Nanobody substitutions against a cupin from Actinomycetota

Target cupin: MSKTEVEIRAVFKAEGLVPHSWSNGAGVRYGPHEHPYHKVLYCVEGSITFHTDQGDIKLSAGDRLDLAPETRHAATVGPTGVACLEAARPVR

Starting nanobody, numbered sequentially along the chain: EVQLVESGGGLVQAGGSLRLFCAASGFTVSDHDMAWLRQAPGKRREWVALIFRSGRITYADSVKDRFTISRDNAKNTVSLQMNSLKPEDTAIYFCARDWLSPNALWGQGTQVTVSS

The predicted pose of the binder on its target:
């Protein structure tokens, strides 16, 4: 487990969240969608670009993205792949 | 008690420069992702510069190499240096904390007008 991942898991723990991990290979695309929950996501390794109505946001290792419920987004995995940690924060 | 206050907007001729300031109170800017966004009349609000809590910086393509975001942790401020301004940069500029999250905090905005 990298130093970056250890630090990120500590952030989730401090916030009372239990993250799950996911990864994918270079150039993989996630189509537009939205969630009824607050998404808390960290990029752990590699990079991923999130496409939102207010612009594209590239995350690299150590970067965090919070998405309010019903925020429409898509994503494209960066050129070396990505590994992320993600949790849903309960609304209210 | 928790707020963001922008300043530094105004009228400037094309090709000129302007520096915007965002003063934060009630929280530490380095614990959050901080961004500058802008909204031109009749257009969607769009982000232009982002400094992640890690210190990593990214820009929208339309302002890359012309705008510079910076963070002063001692003063608890974020600033935006805008160079080579174009009429297309005319907008209300907003400072925001965690701008896509449910707990986003926004300033009231500062007008930037670039005349030819």
């Amino acid at each position: 487990m990298s130093k970056t991942e250890v630090e990120i898991r500590a952030v989730f723990k401090a916030e009372g969240l239990v993250p799950h991990s996911w990864s994918n290979g270079a150039g993989v695309r996630y189509g537009p969608h939205e969630h009824p929950y607050h998404k808390v996501l960290y990029c752990v390794e590699g990079s991923i670009t999130f496409h939102t109505d207010q612009g594209d946001i590239k995350l690299s290792a150590g970067d965090r993205l919070d998405l309010a419920p019903e925020t429409r987004h898509a994503a494209t995995v960066g050129p070396t792949g990505v590994a992320c940690l993600e949790a849903a924060r309960p609304v209210r | 008690e928790v707020q963001l206050v922008e300043s530094g907007g105004g009228l400037v001729q094309a090709g000129g420069s302007l520096r915007l300031f965002c003063a934060a109170s009630g929280f530490t800017v380095s614990d959050h992702d901080m961004a500058w966004l802008r909204q031109a009349p009749g257009k969607r609000r769009e982000w232009v510069a982002l400094i992640f809590r890690s210190g990593r910086i990214t820009y929208a393509d339309s302002v890359k190499d012309r705008f510079t975001i910076s963070r002063d942790n001692a003063k608890n401020t974020v600033s935006l240096q805008m160079n080579s301004l174009k009429p297309e940069d005319t907008a209300i500029y907003f400072c925001a904390r965690d701008w896509l999250s449910p707990n986003a905090l926004w300033g009231q905005g500062t007008q930037v007008t670039v005349s030819s």

All structures and changes in binding described here are computed, not measured.

1. The first design changes serine 54 to threonine and threonine 58 to glutamine, both in CDR2. Predicted verdict: a much improved binder, which becomes the working design. Thr54 keeps the hydrogen bond to target Asp63. Where Thr58 had no steady contact, Gln58 hydrogen-bonds to the backbone of target Asp56 and Lys58 and rests against target Ile57 and Lys58. The binder's Leu50 also meets that isoleucine. A longer amide reaching the strand's backbone is a plausible source of the gain, though the substitutions arrive together.

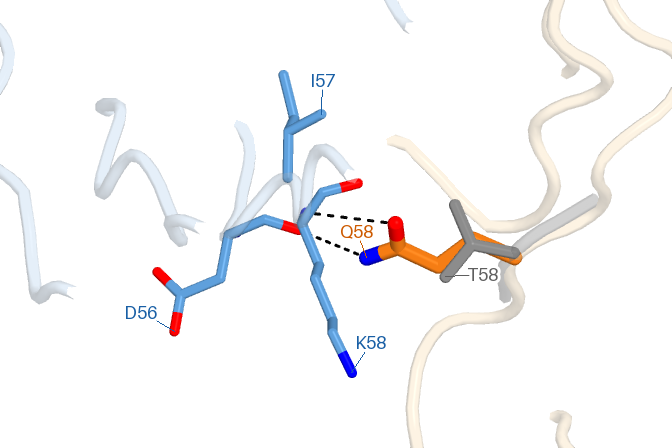
Threonine 58 to glutamine beside target Asp56, Ile57 and Lys58, with the old side chain gray, the new one orange and target residues blue. The close-ups each come from a single predicted structure, whose polar contacts are dashed; a bond that most other predictions lack is treated as absent in the text.

2. Here the binder carries phenylalanine 52 to isoleucine in CDR2 and leucine 100 to arginine in CDR3, and is predicted to fall far below the working design. Phe52 covered target Ile57, Leu59 and Asp63, while Leu100 lay against target Leu67. The variant has no reliable pose, but shrinking the ring and putting a charge beside leucine could each disrupt hydrophobic packing.

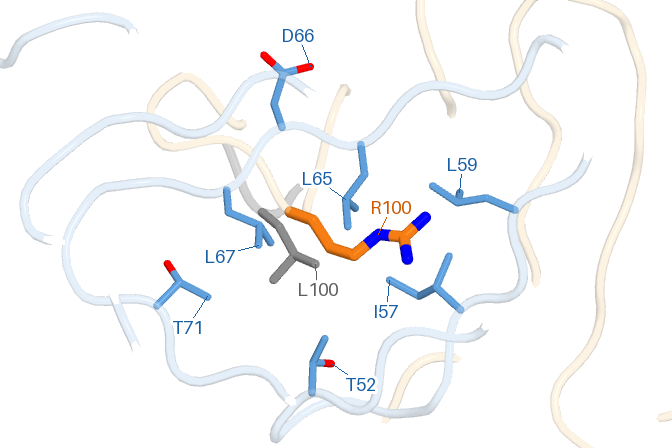
Leucine 100 to arginine, overlaid on the earlier pose, near target Thr52, Ile57 and Leu67.

3. With arginine 56 to glycine in CDR2 and serine 101 to threonine in CDR3, predicted binding greatly underperforms the working design. Arg56 formed a salt bridge with target Asp63, touched target Ser60 and hydrogen-bonded to the target's Lys58 backbone. Ser101 sat against target Asp66. No dependable complex emerges, and losing the arginine side chain looks more damaging than adding a methyl group.

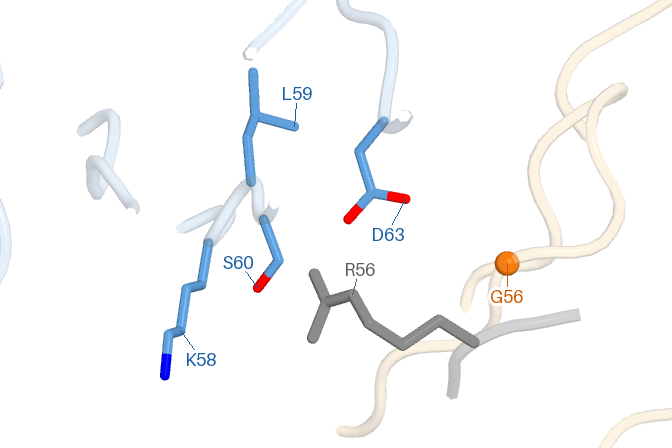
Arginine 56 to glycine, with target Lys58, Ser60 and Asp63.

4. Next come leucine 100 to tyrosine and serine 101 to glycine. Predicted verdict: a badly impaired binder. Tyr100 keeps leucine's contact with target Leu67 and its backbone bond to target Ala68, adding a hydrogen bond to target Thr52 and packing against target Gln54 and Ile57. Gly101 trades packing on target Asp66 for a backbone bond to it. These contacts don't explain the loss, though glycine might loosen the loop.

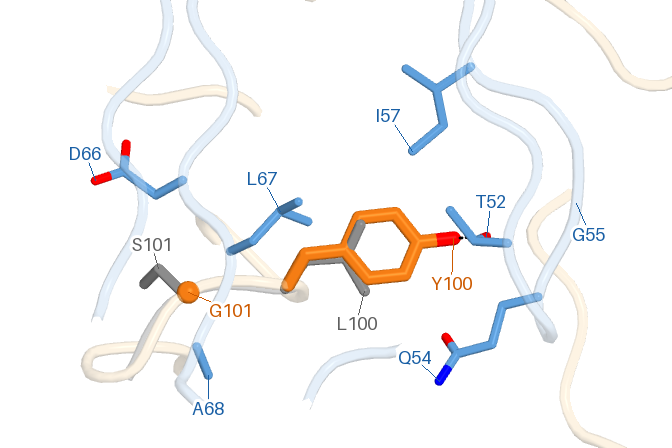
Leucine 100 to tyrosine and serine 101 to glycine, with target Thr52, Asp66, Leu67 and Ala68.

5. This design, carrying arginine 56 to serine and serine 101 to glycine, is expected to bind far less well than the working design. Ser56 hydrogen-bonds to target Asp63 but cannot replace arginine's salt bridge or wider contacts. Gly101 only grazes target residues 66 to 68, and the binder's Gln58 loses its bond to the target's Asp56 backbone. A short neutral group seems a poor substitute for arginine, although the glycine may contribute.

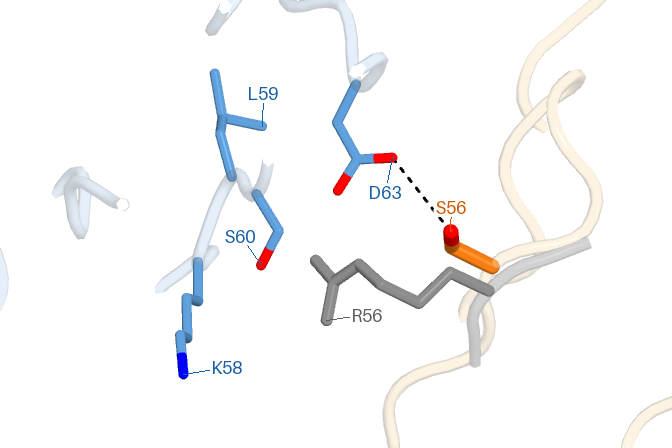
Arginine 56 to serine, with target Lys58, Ser60 and Asp63.

6. After phenylalanine 52 to tyrosine and tryptophan 99 to glutamine, the latter in CDR3, computed binding trails the working design by a wide margin. Both original rings pressed against target Ile57. The new pose is too uncertain to interpret, but both substitutions bring more polarity to a hydrophobic patch, which may be the cost.

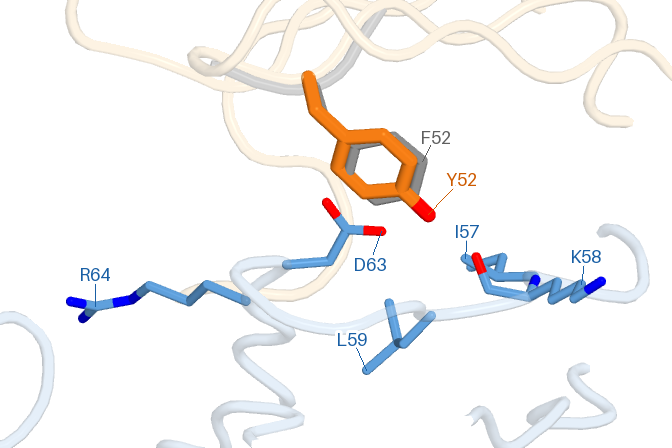
Phenylalanine 52 to tyrosine, overlaid on the earlier pose, near target Ile57, Leu59 and Asp63.

7. Take tryptophan 99 to phenylalanine with asparagine 103 to tyrosine, both in CDR3. Predicted verdict: an improved binder, and both substitutions carry forward. Phe99 contacts target Gln54 as well as the Ile57 that tryptophan touched. Asn103 had no steady partner, whereas Tyr103 leans on target His38. Framework Arg44 also gains a bond to the target's Asp53 backbone. The smaller ring may fit better, the added ring may supply useful surface, or both.

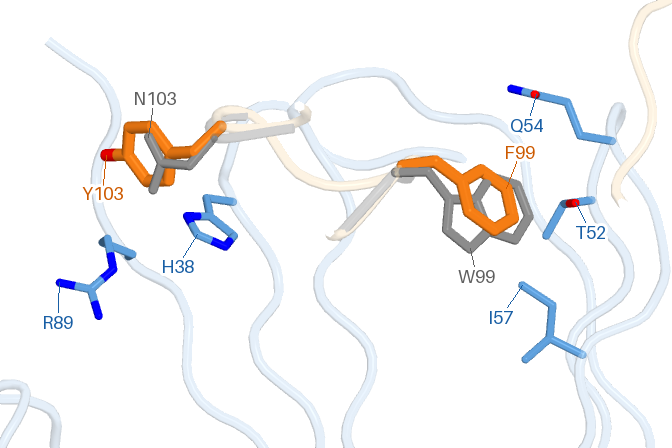
Tryptophan 99 to phenylalanine and asparagine 103 to tyrosine, with target His38, Gln54 and Ile57.

8. Now the binder carries glutamine 58 to glutamate and leucine 100 to tyrosine, and is modelled as much weaker than the working design. Glu58 loses both bonds to the target backbone and barely reaches target Lys58. Unlike an amide, a carboxylate cannot donate a hydrogen bond, which may explain this. Tyr100 again bonds to target Thr52 and spreads its contacts, now as far as target Thr71, while binder Arg44 loses its new backbone bond.

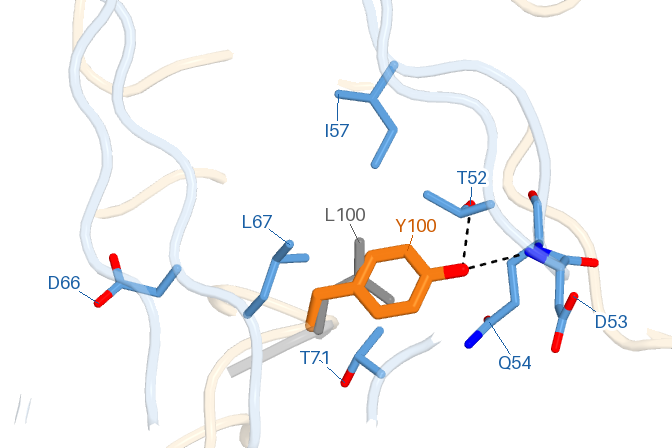
Leucine 100 to tyrosine, with target Thr52, Ile57, Leu67 and Thr71.

9. With glutamine 58 to threonine and phenylalanine 99 to tryptophan, both reversions, predicted binding falls well short of the working design. Trp99 touches target Gln54 and Ile57 just as phenylalanine did, but Thr58 has no lasting contact. Binder Leu50 also leaves target Ile57, and binder Leu100 leaves target Thr52. This mirrors the first design and again suggests that glutamine's reach matters.

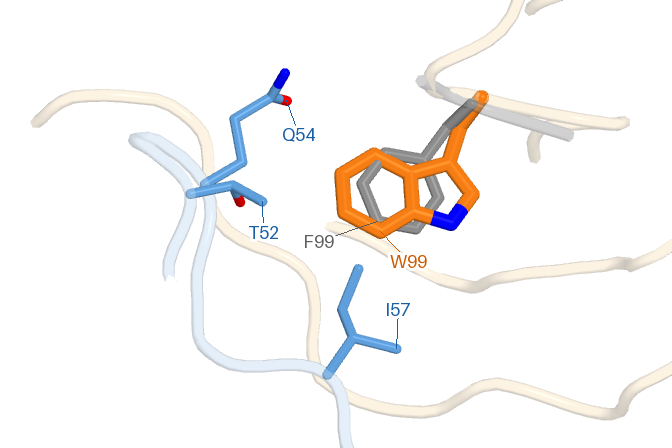
Phenylalanine 99 to tryptophan, with target Thr52, Gln54 and Ile57.

10. Leucine 50 to isoleucine and arginine 56 to lysine are both in CDR2. Predicted verdict: a severely impaired binder. Ile50 still touches target Ile57. Lys56 retains the salt bridge to target Asp63 but hydrogen-bonds to target Ser60 and the Ala61 backbone instead of the Lys58 backbone. Binder Phe52 and Thr54 lose target Asp63, and binder Gln58 loses its bond to target Asp56. Preserving charge and hydrophobicity apparently isn't enough when the shapes change.

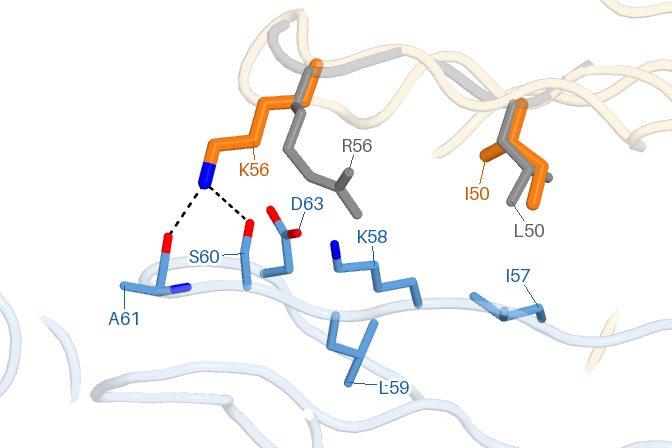
Arginine 56 to lysine and leucine 50 to isoleucine, with target Ile57, Ser60, Ala61 and Asp63.

11. This one carries serine 101 to aspartate and tyrosine 103 to glutamate, and is predicted to lag far behind the working design. Asp101 lacks serine's backbone bond to target Asp66 and puts a negative charge beside that acid. Glu103 gives up the ring's contact with target His38 and finds no steady replacement. Repulsion and lost packing probably both count.

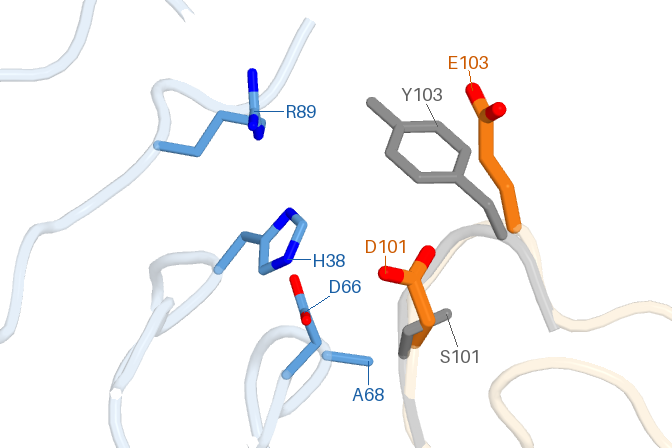
Serine 101 to aspartate and tyrosine 103 to glutamate, with target His38 and Asp66.

12. For leucine 50 to phenylalanine with leucine 100 to glutamine, expected binding is far poorer than the working design's. Phe50 loses target Ile57 despite being larger. Gln100 keeps leucine's contacts and adds a hydrogen bond to target Thr52, while binder Arg44 loses its bond to the target's Asp53 backbone. The added bond may not repay placing a polar amide against target Leu67.

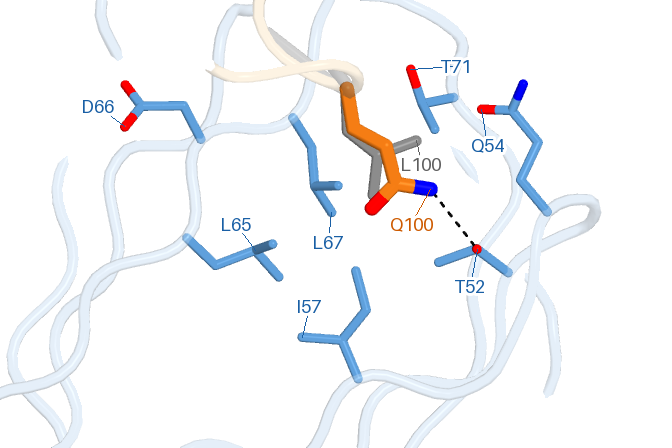
Leucine 100 to glutamine, with target Thr52, Ile57 and Leu67.

13. Consider threonine 54 to alanine in CDR2 with proline 102 to tyrosine in CDR3. Predicted verdict: an improved binder, taken as the new working design. Ala54 surrenders the hydrogen bond to target Asp63 and only brushes the surface. Tyr102 keeps proline's contacts with target His38, Ala68 and Pro69, reaches target Val91, and hydrogen-bonds through its backbone to that histidine. Binder Tyr103 now also meets target Arg89. Broader coverage of these loops likely helps, and the hydroxyl at position 54 appears dispensable here.

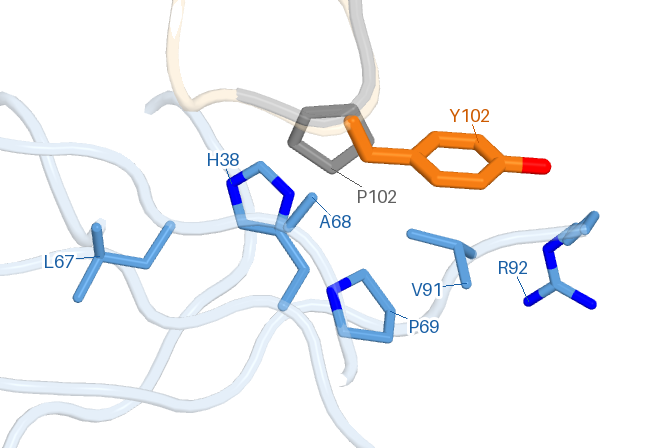
Proline 102 to tyrosine, with target His38, Ala68, Pro69 and Val91.

14. Carrying arginine 53 to lysine in CDR2 and serine 101 to lysine, the binder is computed to do far worse than the working design. Arg53 lay against target Arg64 despite their like charges, and Ser101 only skimmed target His38, Asp66 and Ala68. Without a trustworthy pose, the cause is unclear. Lysine lacks arginine's flat stacking surface and may be too bulky for position 101.

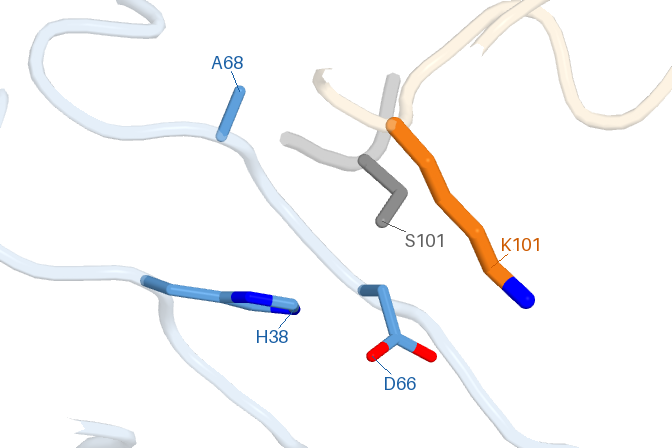
Serine 101 to lysine, with target His38, Asp66 and Ala68.

15. With arginine 56 to glutamate and tyrosine 103 to asparagine, predicted binding drops far below the working design. No convincing pose is found. Glutamate would turn the salt bridge with target Asp63 into repulsion, and asparagine removes the ring that lay against target His38 and Arg89. Either could hurt.

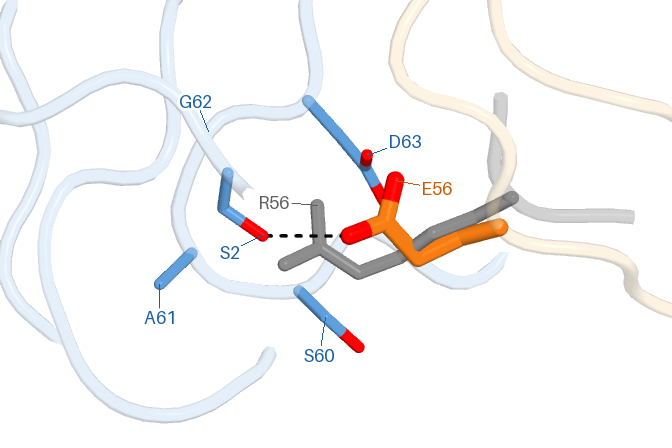
Arginine 56 to glutamate, with target Ser60 and Asp63.

16. Next are phenylalanine 99 to methionine and leucine 100 to glycine. Predicted verdict: a greatly impaired binder. Phe99 covered target Gln54 and Ile57, and Leu100 covered target Thr52 and Leu67. The variant's placement is uncertain, but a flexible chain followed by no side chain at all would plausibly leave this surface poorly filled.

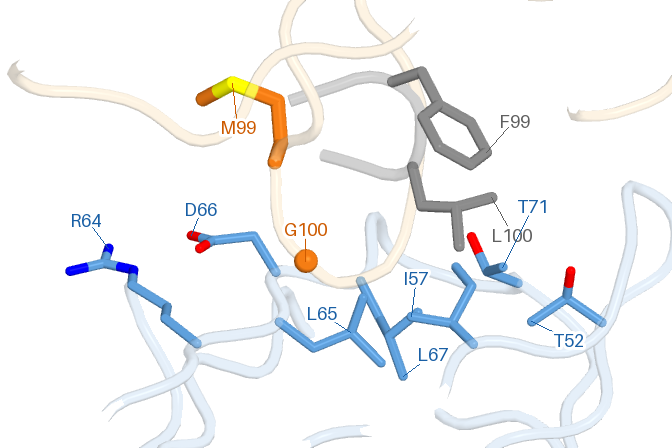
Leucine 100 to glycine and phenylalanine 99 to methionine, overlaid on the earlier pose, near target Thr52, Ile57 and Leu67.

17. Here the binder carries aspartate 33 to glutamate in CDR1 and glutamine 58 to lysine, and is expected to underperform the working design heavily. Position 33 hardly touches target Arg64 either way. The new lysine loses both of glutamine's backbone bonds and just grazes the target's own Lys58. It can donate hydrogen bonds but not accept them, so position 58 is the likelier cause.

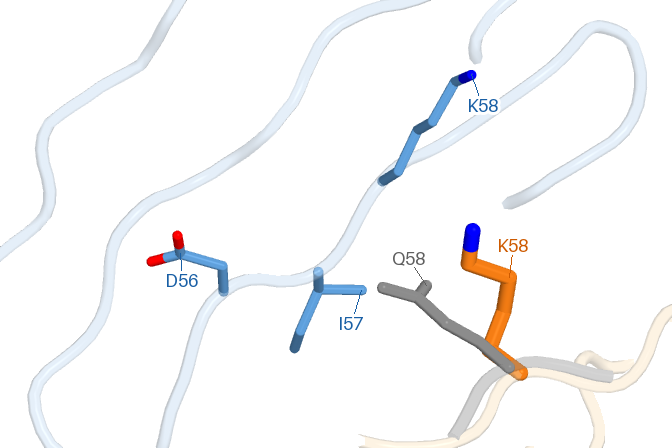
Glutamine 58 to lysine, with target Asp56, Ile57 and Lys58.

18. After alanine 54 to tyrosine and tyrosine 103 to valine, modelled binding is much weaker than the working design's. Tyr54 settles against target Gly62, but Val103 holds neither target His38 nor Arg89. Binder Gln58 loses its bond to target Asp56, and binder Tyr102 loses its bond to target His38. The ring gained in CDR2 seems not to compensate for the one lost in CDR3, and may itself disturb the fit.

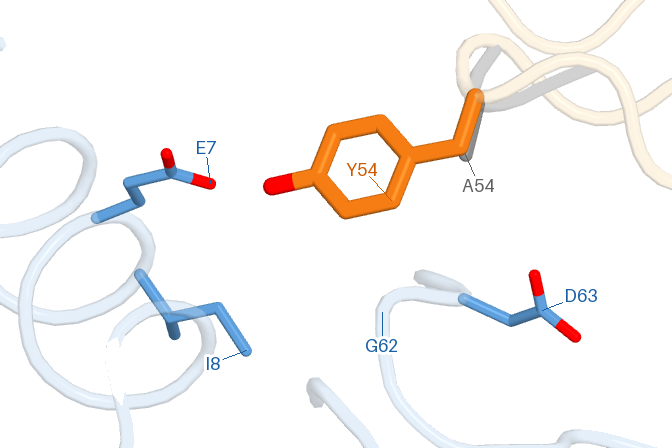
Alanine 54 to tyrosine, with target Gly62 and Asp63.

19. This design pairs glutamine 58 to phenylalanine with phenylalanine 99 to proline. Predicted verdict: a strongly impaired binder. It has no reliable pose. A phenyl ring cannot make glutamine's hydrogen bonds to the target strand, and proline removes the ring on target Gln54 and Ile57 while constraining CDR3, so both are plausible causes.

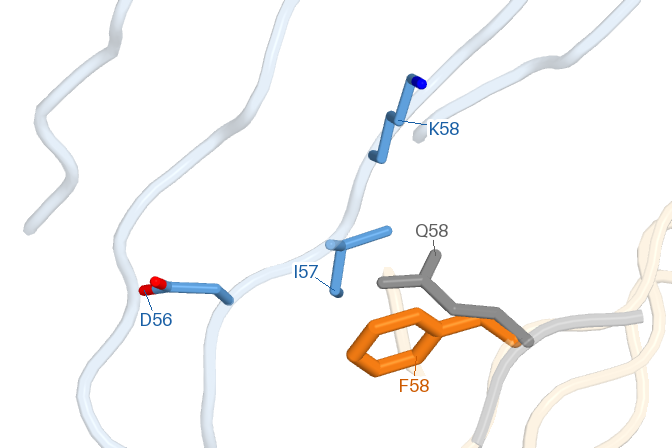
Glutamine 58 to phenylalanine, overlaid on the earlier pose, near target Asp56, Ile57 and Lys58.

The best overall is design 13, which has a confidently modelled interface and is predicted to bind far better than the start. It differs from the starting nanobody at Ala54, Gln58, Phe99, Tyr102 and Tyr103.

Final sequence: EVQLVESGGGLVQAGGSLRLFCAASGFTVSDHDMAWLRQAPGKRREWVALIFRAGRIQYADSVKDRFTISRDNAKNTVSLQMNSLKPEDTAIYFCARDFLSYYALWGQGTQVTVSS

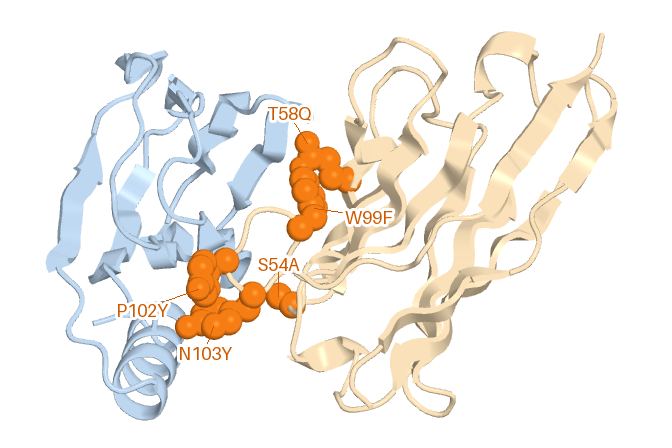
The final complex, with the target pale blue, the binder pale orange and side chains that differ from the start as orange spheres.

Substitutions came in pairs, so preferences at single positions are inferred. The predictions favor a binder that grips the target strand from Asp56 to Leu59 with both hydrogen bonds and hydrophobic packing. An amide at binder position 58 bonds to its backbone, and phenylalanines at 52 and 99 cover target Ile57. Framework Trp47 lies along the same stretch and Arg44 pairs with target Asp53, though neither was varied.

Around that core, the predictions favor binder Arg56 against target Asp63, Leu100 against target Thr52 and Leu67, and tyrosines at 102 and 103 over the target loops bearing His38, Pro69, Arg89 and Val91. Binder Leu50, Arg53 and Ser101 are best left alone, and position 54 can be small.

They disfavor acids facing target Asp63 or Asp66, polar replacements on the hydrophobic patch, glycine at binder positions 100 and 101, and giving up the amide at 58 or the ring at 103. Extra contacts alone are a poor guide: tyrosine at binder position 100 adds them twice, and both designs are predicted to bind far worse.